Student: The target is a CheY-like chemotaxis protein from Flavobacterium, and the binder is a nanobody.
Target sequence: MITSNYFRSNYPNDIFNMYSKSIILVEDDSDDRELFCLIVHEMPSAIECIEFSNGKDAFDYLKTTDKLPDIIFTDLDMHLMSGEEFIIELKKEGRTKDIPVYIYTTPFMFGHTSDIIKSSVTGCVFKNSDFNDFENGLKTVLQEHYGSSKEPS
Starting nanobody: QVQLVESGGGLVQAGDSLRLSCAASGLTIGLLDMGWFRQAPGREREFVASISRGGTTKYGTDSVKGRFAISRDNAKNTMYLQMNSLKPEDTAVYYCAALRQVTPAVIRFYWGQGTQVTVSS
Structures and binding effects alike are computed, not measured: each verdict rests on how a structure prediction model judged the interface. What's the predicted binding verdict on R108P?

Tutor: Strongly unfavorable: binding is predicted to be far weaker. R108 (counting straight along the chain, not by an antibody scheme) sits in CDR3. Its side chain H-bonds to the backbone of the target's T122, forms a salt bridge with the target's E144, and rests against Y102 and T122. With P108, the model no longer settles on a reliable placement. Proline has no charge to offer E144, which probably accounts for part of the loss. The parent keeps R108.

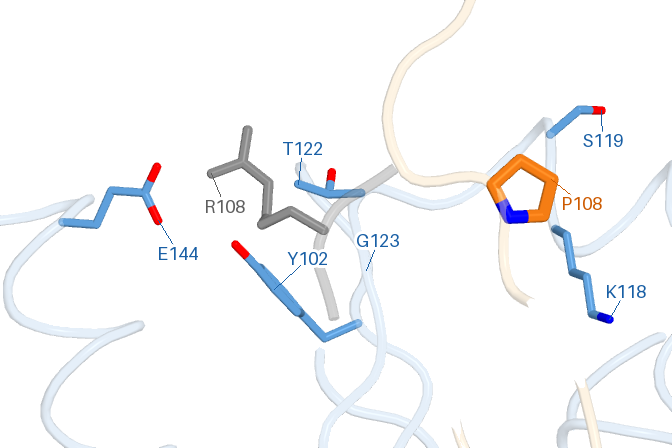
R108P laid onto the earlier design's pose, with the old arginine in gray, the new proline in orange and target residues including Y102, T122 and E144 in blue. Dashes in these pictures mark polar contacts in a single prediction; the discussion ignores those that don't recur across predictions.

Student: V106 is also in CDR3. Is the V106G variant worse at binding than the parent?

Tutor: Yes, much worse, by prediction. V106 nestles against V125 on a target strand and against G137 and V141 on helices. G106 leaves the model without a dependable pose. Glycine has no side chain to fill that mostly nonpolar spot, so lost hydrophobic contact is the likely reason. V106 stays.

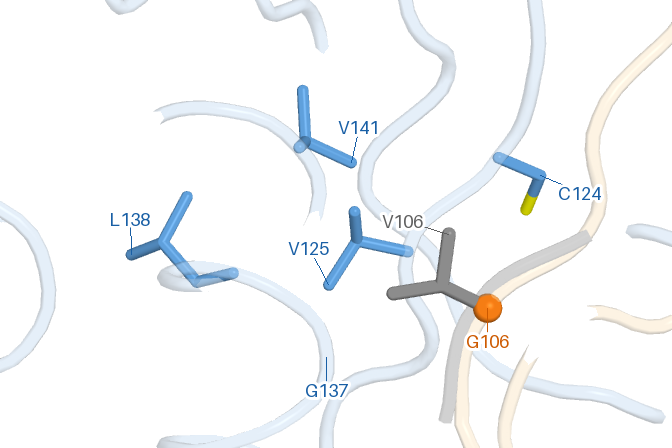
V106G, with the target's C124, V125, G137, L138 and V141.

Student: Next is F109V, near the end of CDR3. Would this swap hurt the binder's grip on the target?

Tutor: No, the model expects it to improve binding. F109 touches the target's F110, K118, V121, T122 and G123, and its backbone H-bonds with the backbone of T122. V109 keeps that backbone bond and touches S119, V121 and T122. Elsewhere, the binder's K58 gains a salt bridge with the target's D115, F37 reaches I116, and L99 reaches K118. Those gains may outweigh the lost aromatic contacts, though that is an inference. V109 is carried forward into the parent.

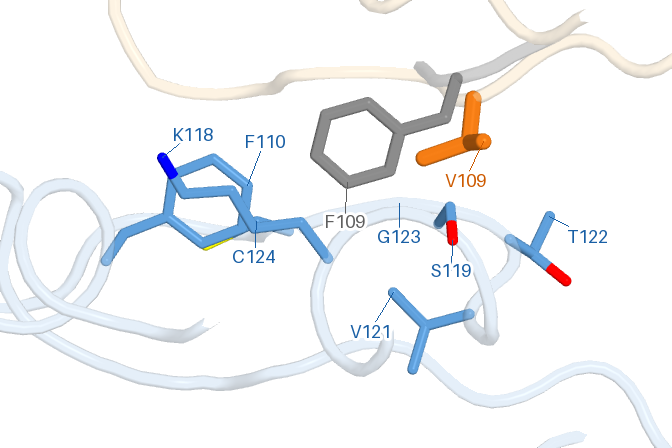
F109V, with target residues including F110, K118, S119, V121 and T122.

Student: With V109 in the parent, what's the predicted verdict on S50D, in CDR2?

Tutor: Unfavorable: weaker binding is predicted. S50 has only marginal contact with the target's D115. D50 puts a second negative charge near that aspartate, and the two should repel, which plausibly explains the drop. The binder's L99 also loses its contacts with the target's F110 and K118, so the charge may not be the whole story. S50 stays.

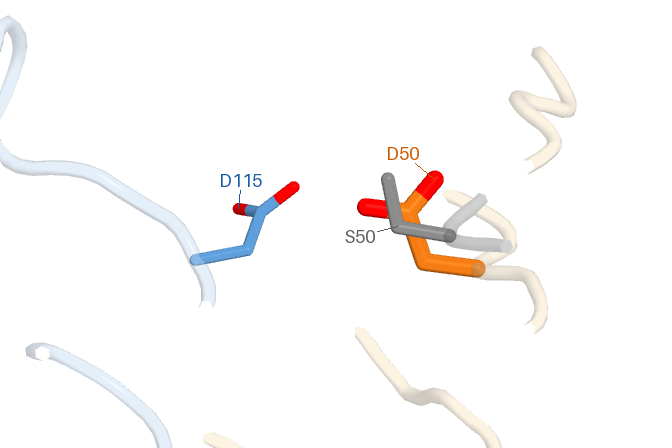
S50D, with the target's D115.

Student: Back to position 109. Is the V109R variant worse at binding than the parent?

Tutor: No, the two are predicted to be comparable. R109 keeps the backbone bond with the target's T122 and still touches that residue, but gives up S119 and V121. Two other side-chain H-bonds vanish: R108's to the backbone of T122, and W111's to the backbone of S119. The contact list alone would suggest a loss, so it doesn't explain the level result. The swap isn't adopted, and V109 remains.

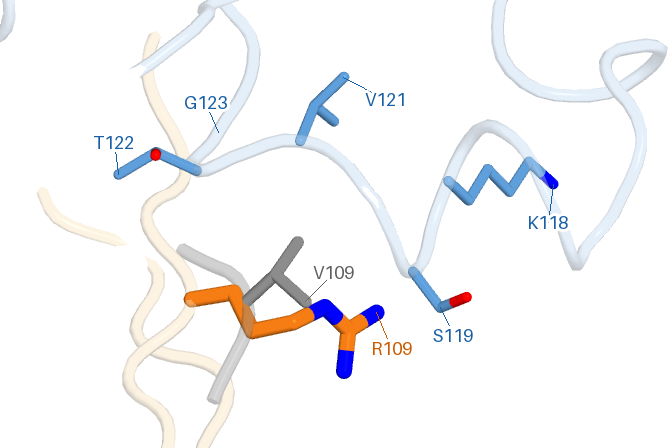
V109R, with the target's K118, S119, V121, T122 and G123.

Student: Would the R108S variant hurt the binder's grip on the target?

Tutor: Yes, the model expects it to weaken binding severely. R108 has its salt bridge with the target's E144 and its H-bond to the backbone of T122. S108 has only an H-bond to the target's Y102, and the whole pose shifts. The binder's R100 picks up a salt bridge with E144, yet the prediction is still far worse. Serine is short and uncharged, so it probably can't do arginine's job here, and a charge supplied from elsewhere doesn't make up for it. R108 stays.

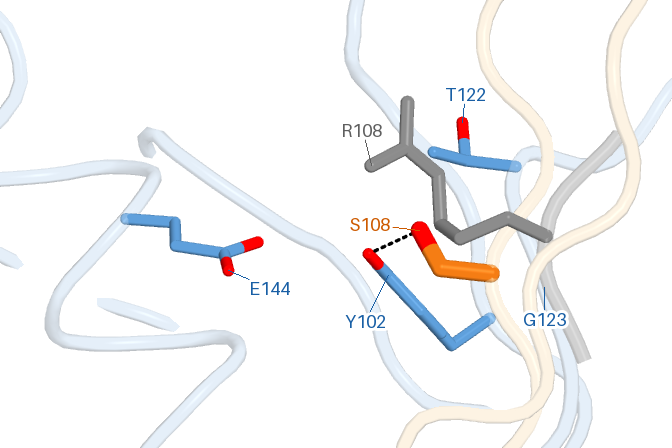
R108S, with the target's Y102, T122, G123 and E144.

Student: I29 is in CDR1, with no steady target contact in the parent. What's the predicted binding verdict on I29P?

Tutor: Favorable: stronger binding is predicted. P29 doesn't hold any steady contact with the target either, and the only recorded change is that the binder's L99 loses its touch on the target's K118. The contacts don't explain the gain. P29 joins V109 in the parent.

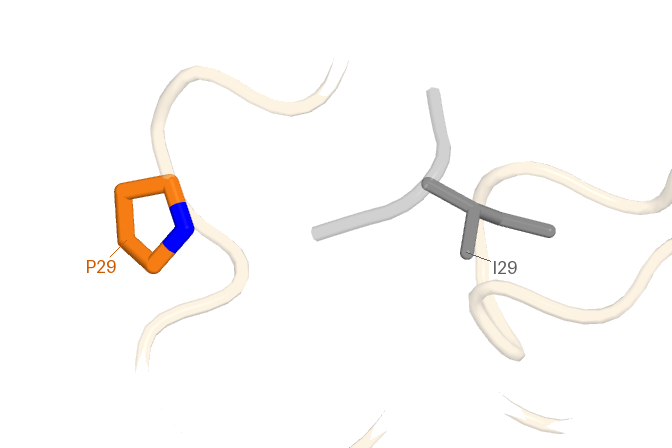
I29P, with the old binder laid onto the new pose; no target residue is close enough to be drawn.

Student: Now A105, in the middle of CDR3. Is the A105M variant worse at binding than the parent?

Tutor: Yes, it's predicted to be worse. A105 is small: its backbone H-bonds with the backbone of F126 on a target strand, and its side chain rests against D133. M105 keeps both and adds contact with the target's F126 and N128. More contact doesn't mean a better prediction here; the longer side chain may simply fit poorly. A105 stays.

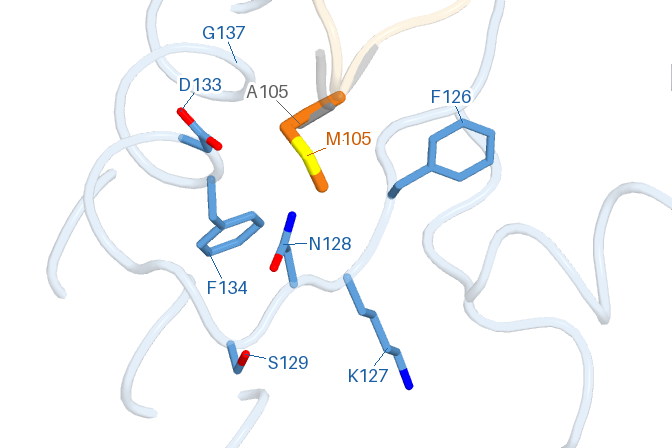
A105M, with target residues including F126, N128, D133 and F134.

Student: Would the L99G variant hurt the binder's grip on the target?

Tutor: Yes, a large loss of binding is predicted. L99, in CDR3, lies against the target's F110, a hydrophobic residue on a helix. G99 makes no steady contact with the target at all. Having no side chain to cover F110 is the likely cause. L99 stays.

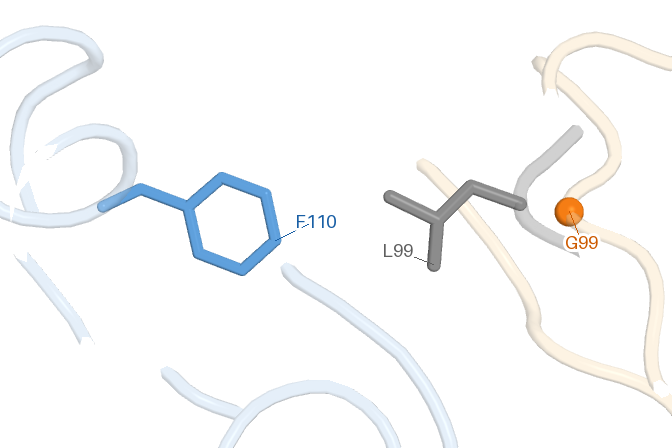
L99G, with the target's F110.

Student: What's the predicted binding verdict on I107T, also in CDR3?

Tutor: Unfavorable: weaker binding is predicted. I107 sits against the target's F110 and F126, while its backbone bonds with the backbone of C124. T107 keeps the backbone bond but loses both phenylalanines. The binder's V109 gains contact with the target's S119, evidently not enough to compensate. Threonine is smaller and more polar than isoleucine, which likely suits two aromatic neighbors less well. I107 stays.

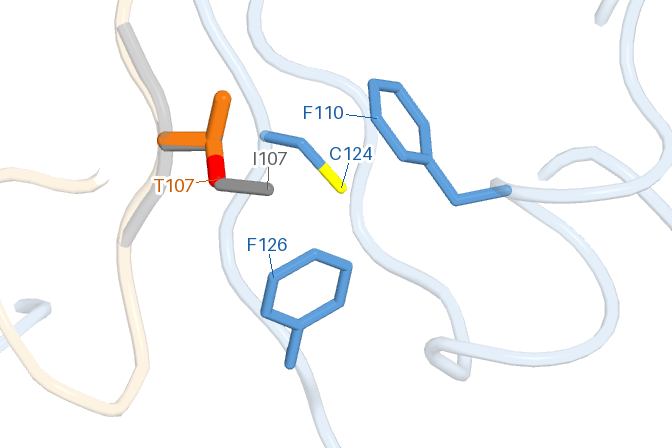
I107T, with the target's F110, C124 and F126.

Student: Is the V109Q variant worse at binding than the parent?

Tutor: No, they're predicted to be comparable. V109 has its backbone bond with the target's T122 and some side-chain contact there. Q109 keeps the bond and loses the side-chain contact. As with arginine, a polar replacement makes no real difference, so this side chain may matter less than the backbone bond that every modelled variant here retains. The parent keeps V109.

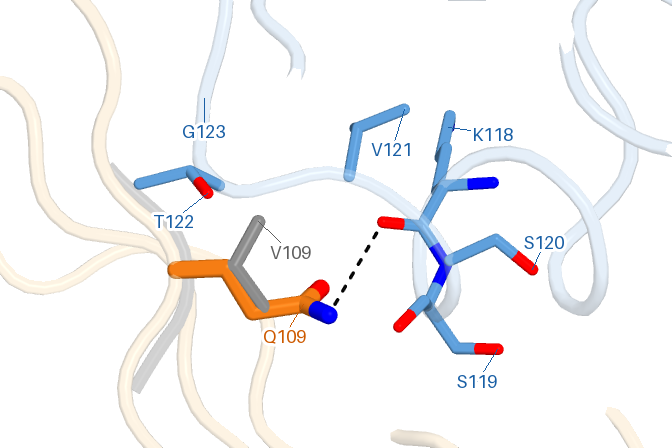
V109Q, with target residues including S119, V121, T122 and G123.

Student: Would the A105W variant hurt the binder's grip on the target?

Tutor: Yes, weaker binding is predicted. W105 keeps the backbone bond with the target's F126 and the contact with D133, and adds N128. Around it, though, the binder's F47 loses I116, T103 loses T140 and P104 loses D133, while V109 gains S119. Tryptophan's bulk may be disturbing its neighbors. A105 stays.

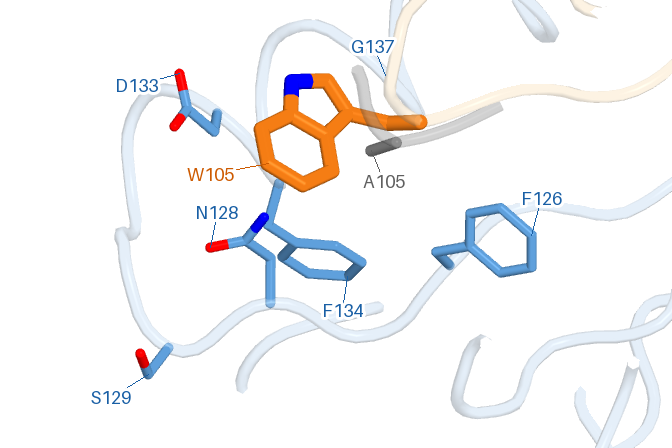
A105W, with target residues including F126, N128, D133 and G137.

Student: Tyrosine is aromatic too, but it carries a hydroxyl. What's the predicted verdict on A105Y?

Tutor: Unfavorable: weaker binding is predicted. Y105 keeps alanine's contacts, reaches the target's N128, and adds an H-bond to D133. Even so, the binder's F47 loses I116 and P104 loses D133, with V109 gaining S119. The new H-bond doesn't rescue the prediction, and size again looks like the likelier problem. A105 stays.

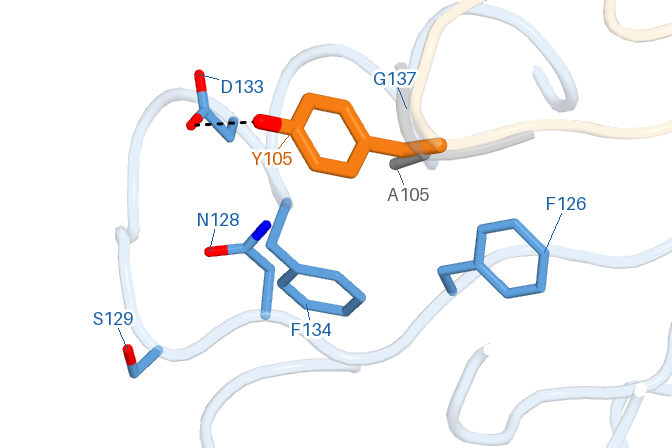
A105Y, with target residues including F126, N128, D133 and G137.

Student: Is the A105L variant worse at binding than the parent?

Tutor: Yes, worse, by prediction. L105 holds the backbone bond and D133, and adds contact with the target's F126, N128 and F134. The binder's P104 loses D133, while V109 gains S119. Leucine isn't aromatic, so a ring can't be the only trouble; bulk beyond alanine fits better. A105 stays.

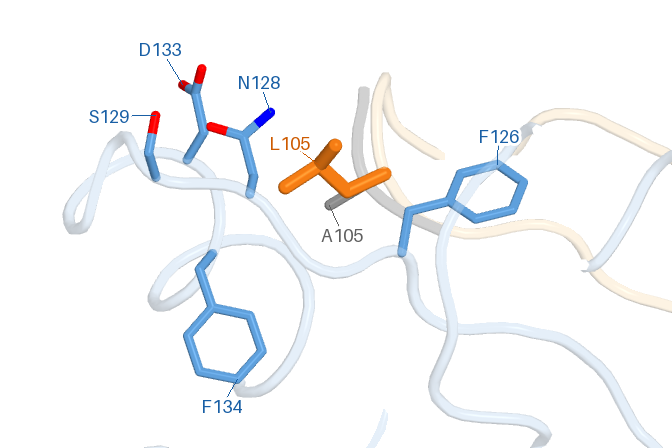
A105L, with the target's F126, N128, S129, D133 and F134.

Student: Would the T103R variant, at another CDR3 position, hurt the binder's grip on the target?

Tutor: Yes, the model expects weaker binding. T103 touches the target's T140, and so does R103, so the direct contact doesn't explain the drop. The changes lie elsewhere: the binder's D33 now sits close to the target's D115, both negative, and F47 loses I116, though V109 gains S119. That repulsion may contribute. T103 stays.

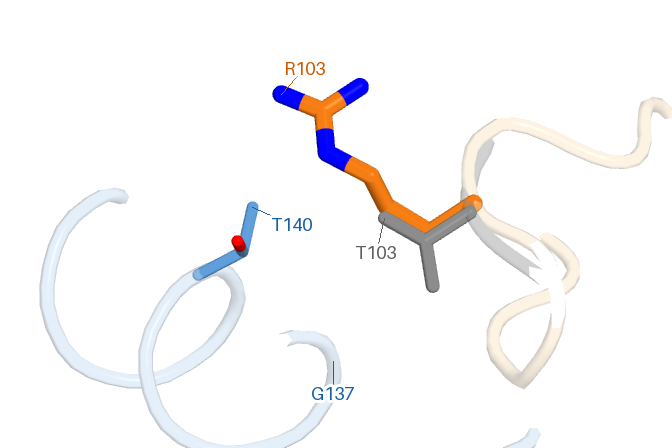
T103R, with the target's G137 and T140.

Student: What's the predicted binding verdict on A105F?

Tutor: Unfavorable: weaker binding is predicted. F105 keeps the backbone bond with the target's F126 and the contact with D133, and gains N128. Nearby, the binder's T103 loses T140 and P104 loses D133, while V109 gains S119. Once more, a larger side chain adds contact of its own without a predicted benefit, consistent with a preference for something small. A105 stays.

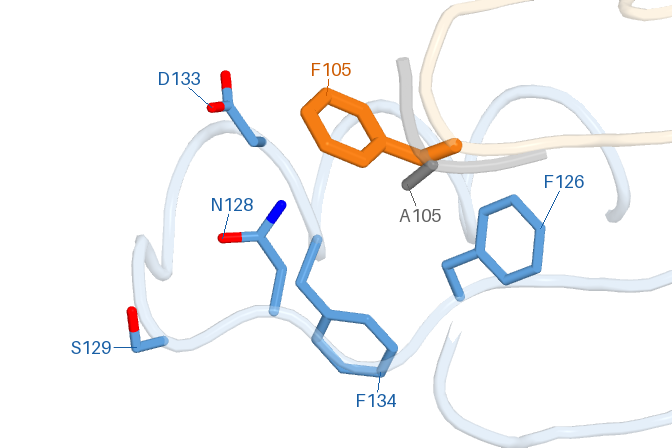
A105F, with the target's F126, N128, S129, D133 and F134.

Student: Is the L99W variant worse at binding than the parent?

Tutor: No, they're predicted to be comparable. L99 lies against the target's F110. W99 leaves that residue, touches K118 and S119 instead, and its side chain H-bonds to the backbone of K118. The binder's S50 also gains an H-bond to D115. These new contacts may offset the loss of F110, so another large, mostly hydrophobic side chain seems tolerable here. The swap isn't adopted, and L99 stays.

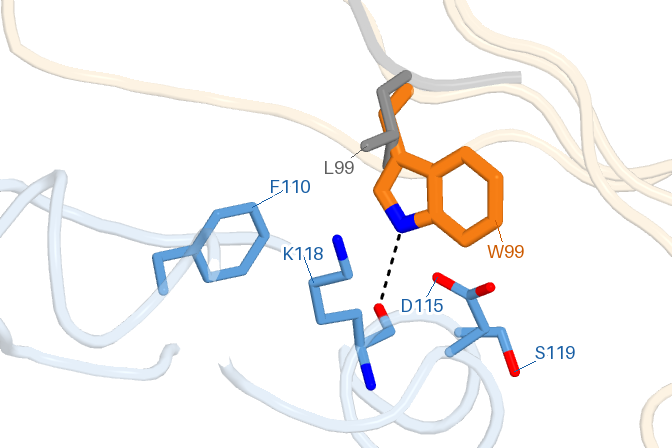
L99W, with the target's F110, D115, K118 and S119.

Student: Would the I107Q variant hurt the binder's grip on the target?

Tutor: Yes, weaker binding is predicted. Q107 keeps every contact listed for I107: the target's F110 and F126, and the backbone bond with C124. What changes is polarity, and a polar side chain against two phenylalanines is probably a poorer match than isoleucine. I107 stays.

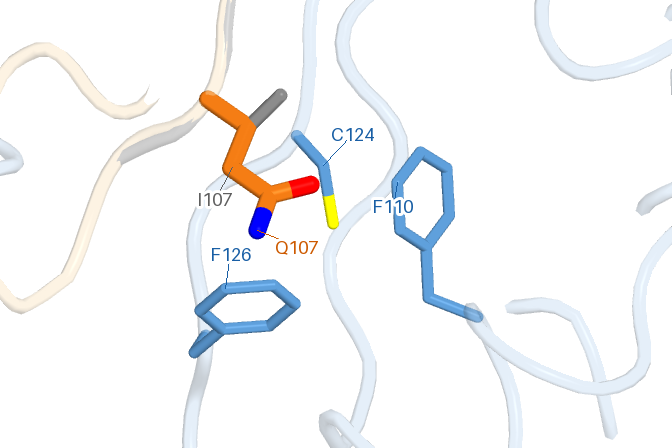
I107Q, with the target's F110, C124 and F126.

Student: Which design comes out best, and what does this target want from a binder?

Tutor: The best is the parent carrying F109V + I29P, predicted to bind far better than the starting nanobody.
Final nanobody: QVQLVESGGGLVQAGDSLRLSCAASGLTPGLLDMGWFRQAPGREREFVASISRGGTTKYGTDSVKGRFAISRDNAKNTMYLQMNSLKPEDTAVYYCAALRQVTPAVIRVYWGQGTQVTVSS

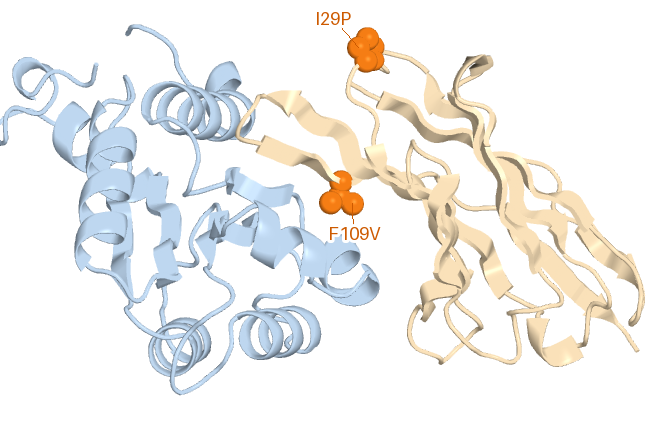
The whole final complex, with the target in pale blue, the binder in pale orange, and the side chains that differ from the start as orange spheres.

CDR3 carries most of the modelled interface. At 108, the predictions favor arginine, long and positively charged, for the target's E144 and the backbone of T122; proline and serine both fare far worse. At 107 they favor a hydrophobic side chain against F110 and F126, since threonine and glutamine both lose ground. At 106, valine suits the nonpolar spot by V125 and V141, and glycine does not. At 99, leucine or tryptophan will do, but glycine won't.

Position 105 favors small alanine: every larger residue tried is predicted to be worse, even when it adds contacts. Position 109 is more forgiving, with valine, arginine and glutamine level and all ahead of the original phenylalanine. Near D115, the predictions advise against added negative charge, as at position 50, while K58 offers it a positive partner. Arginine at 103 is also disfavored, for less certain reasons. Proline at 29 helps in the model, but its contacts don't say why.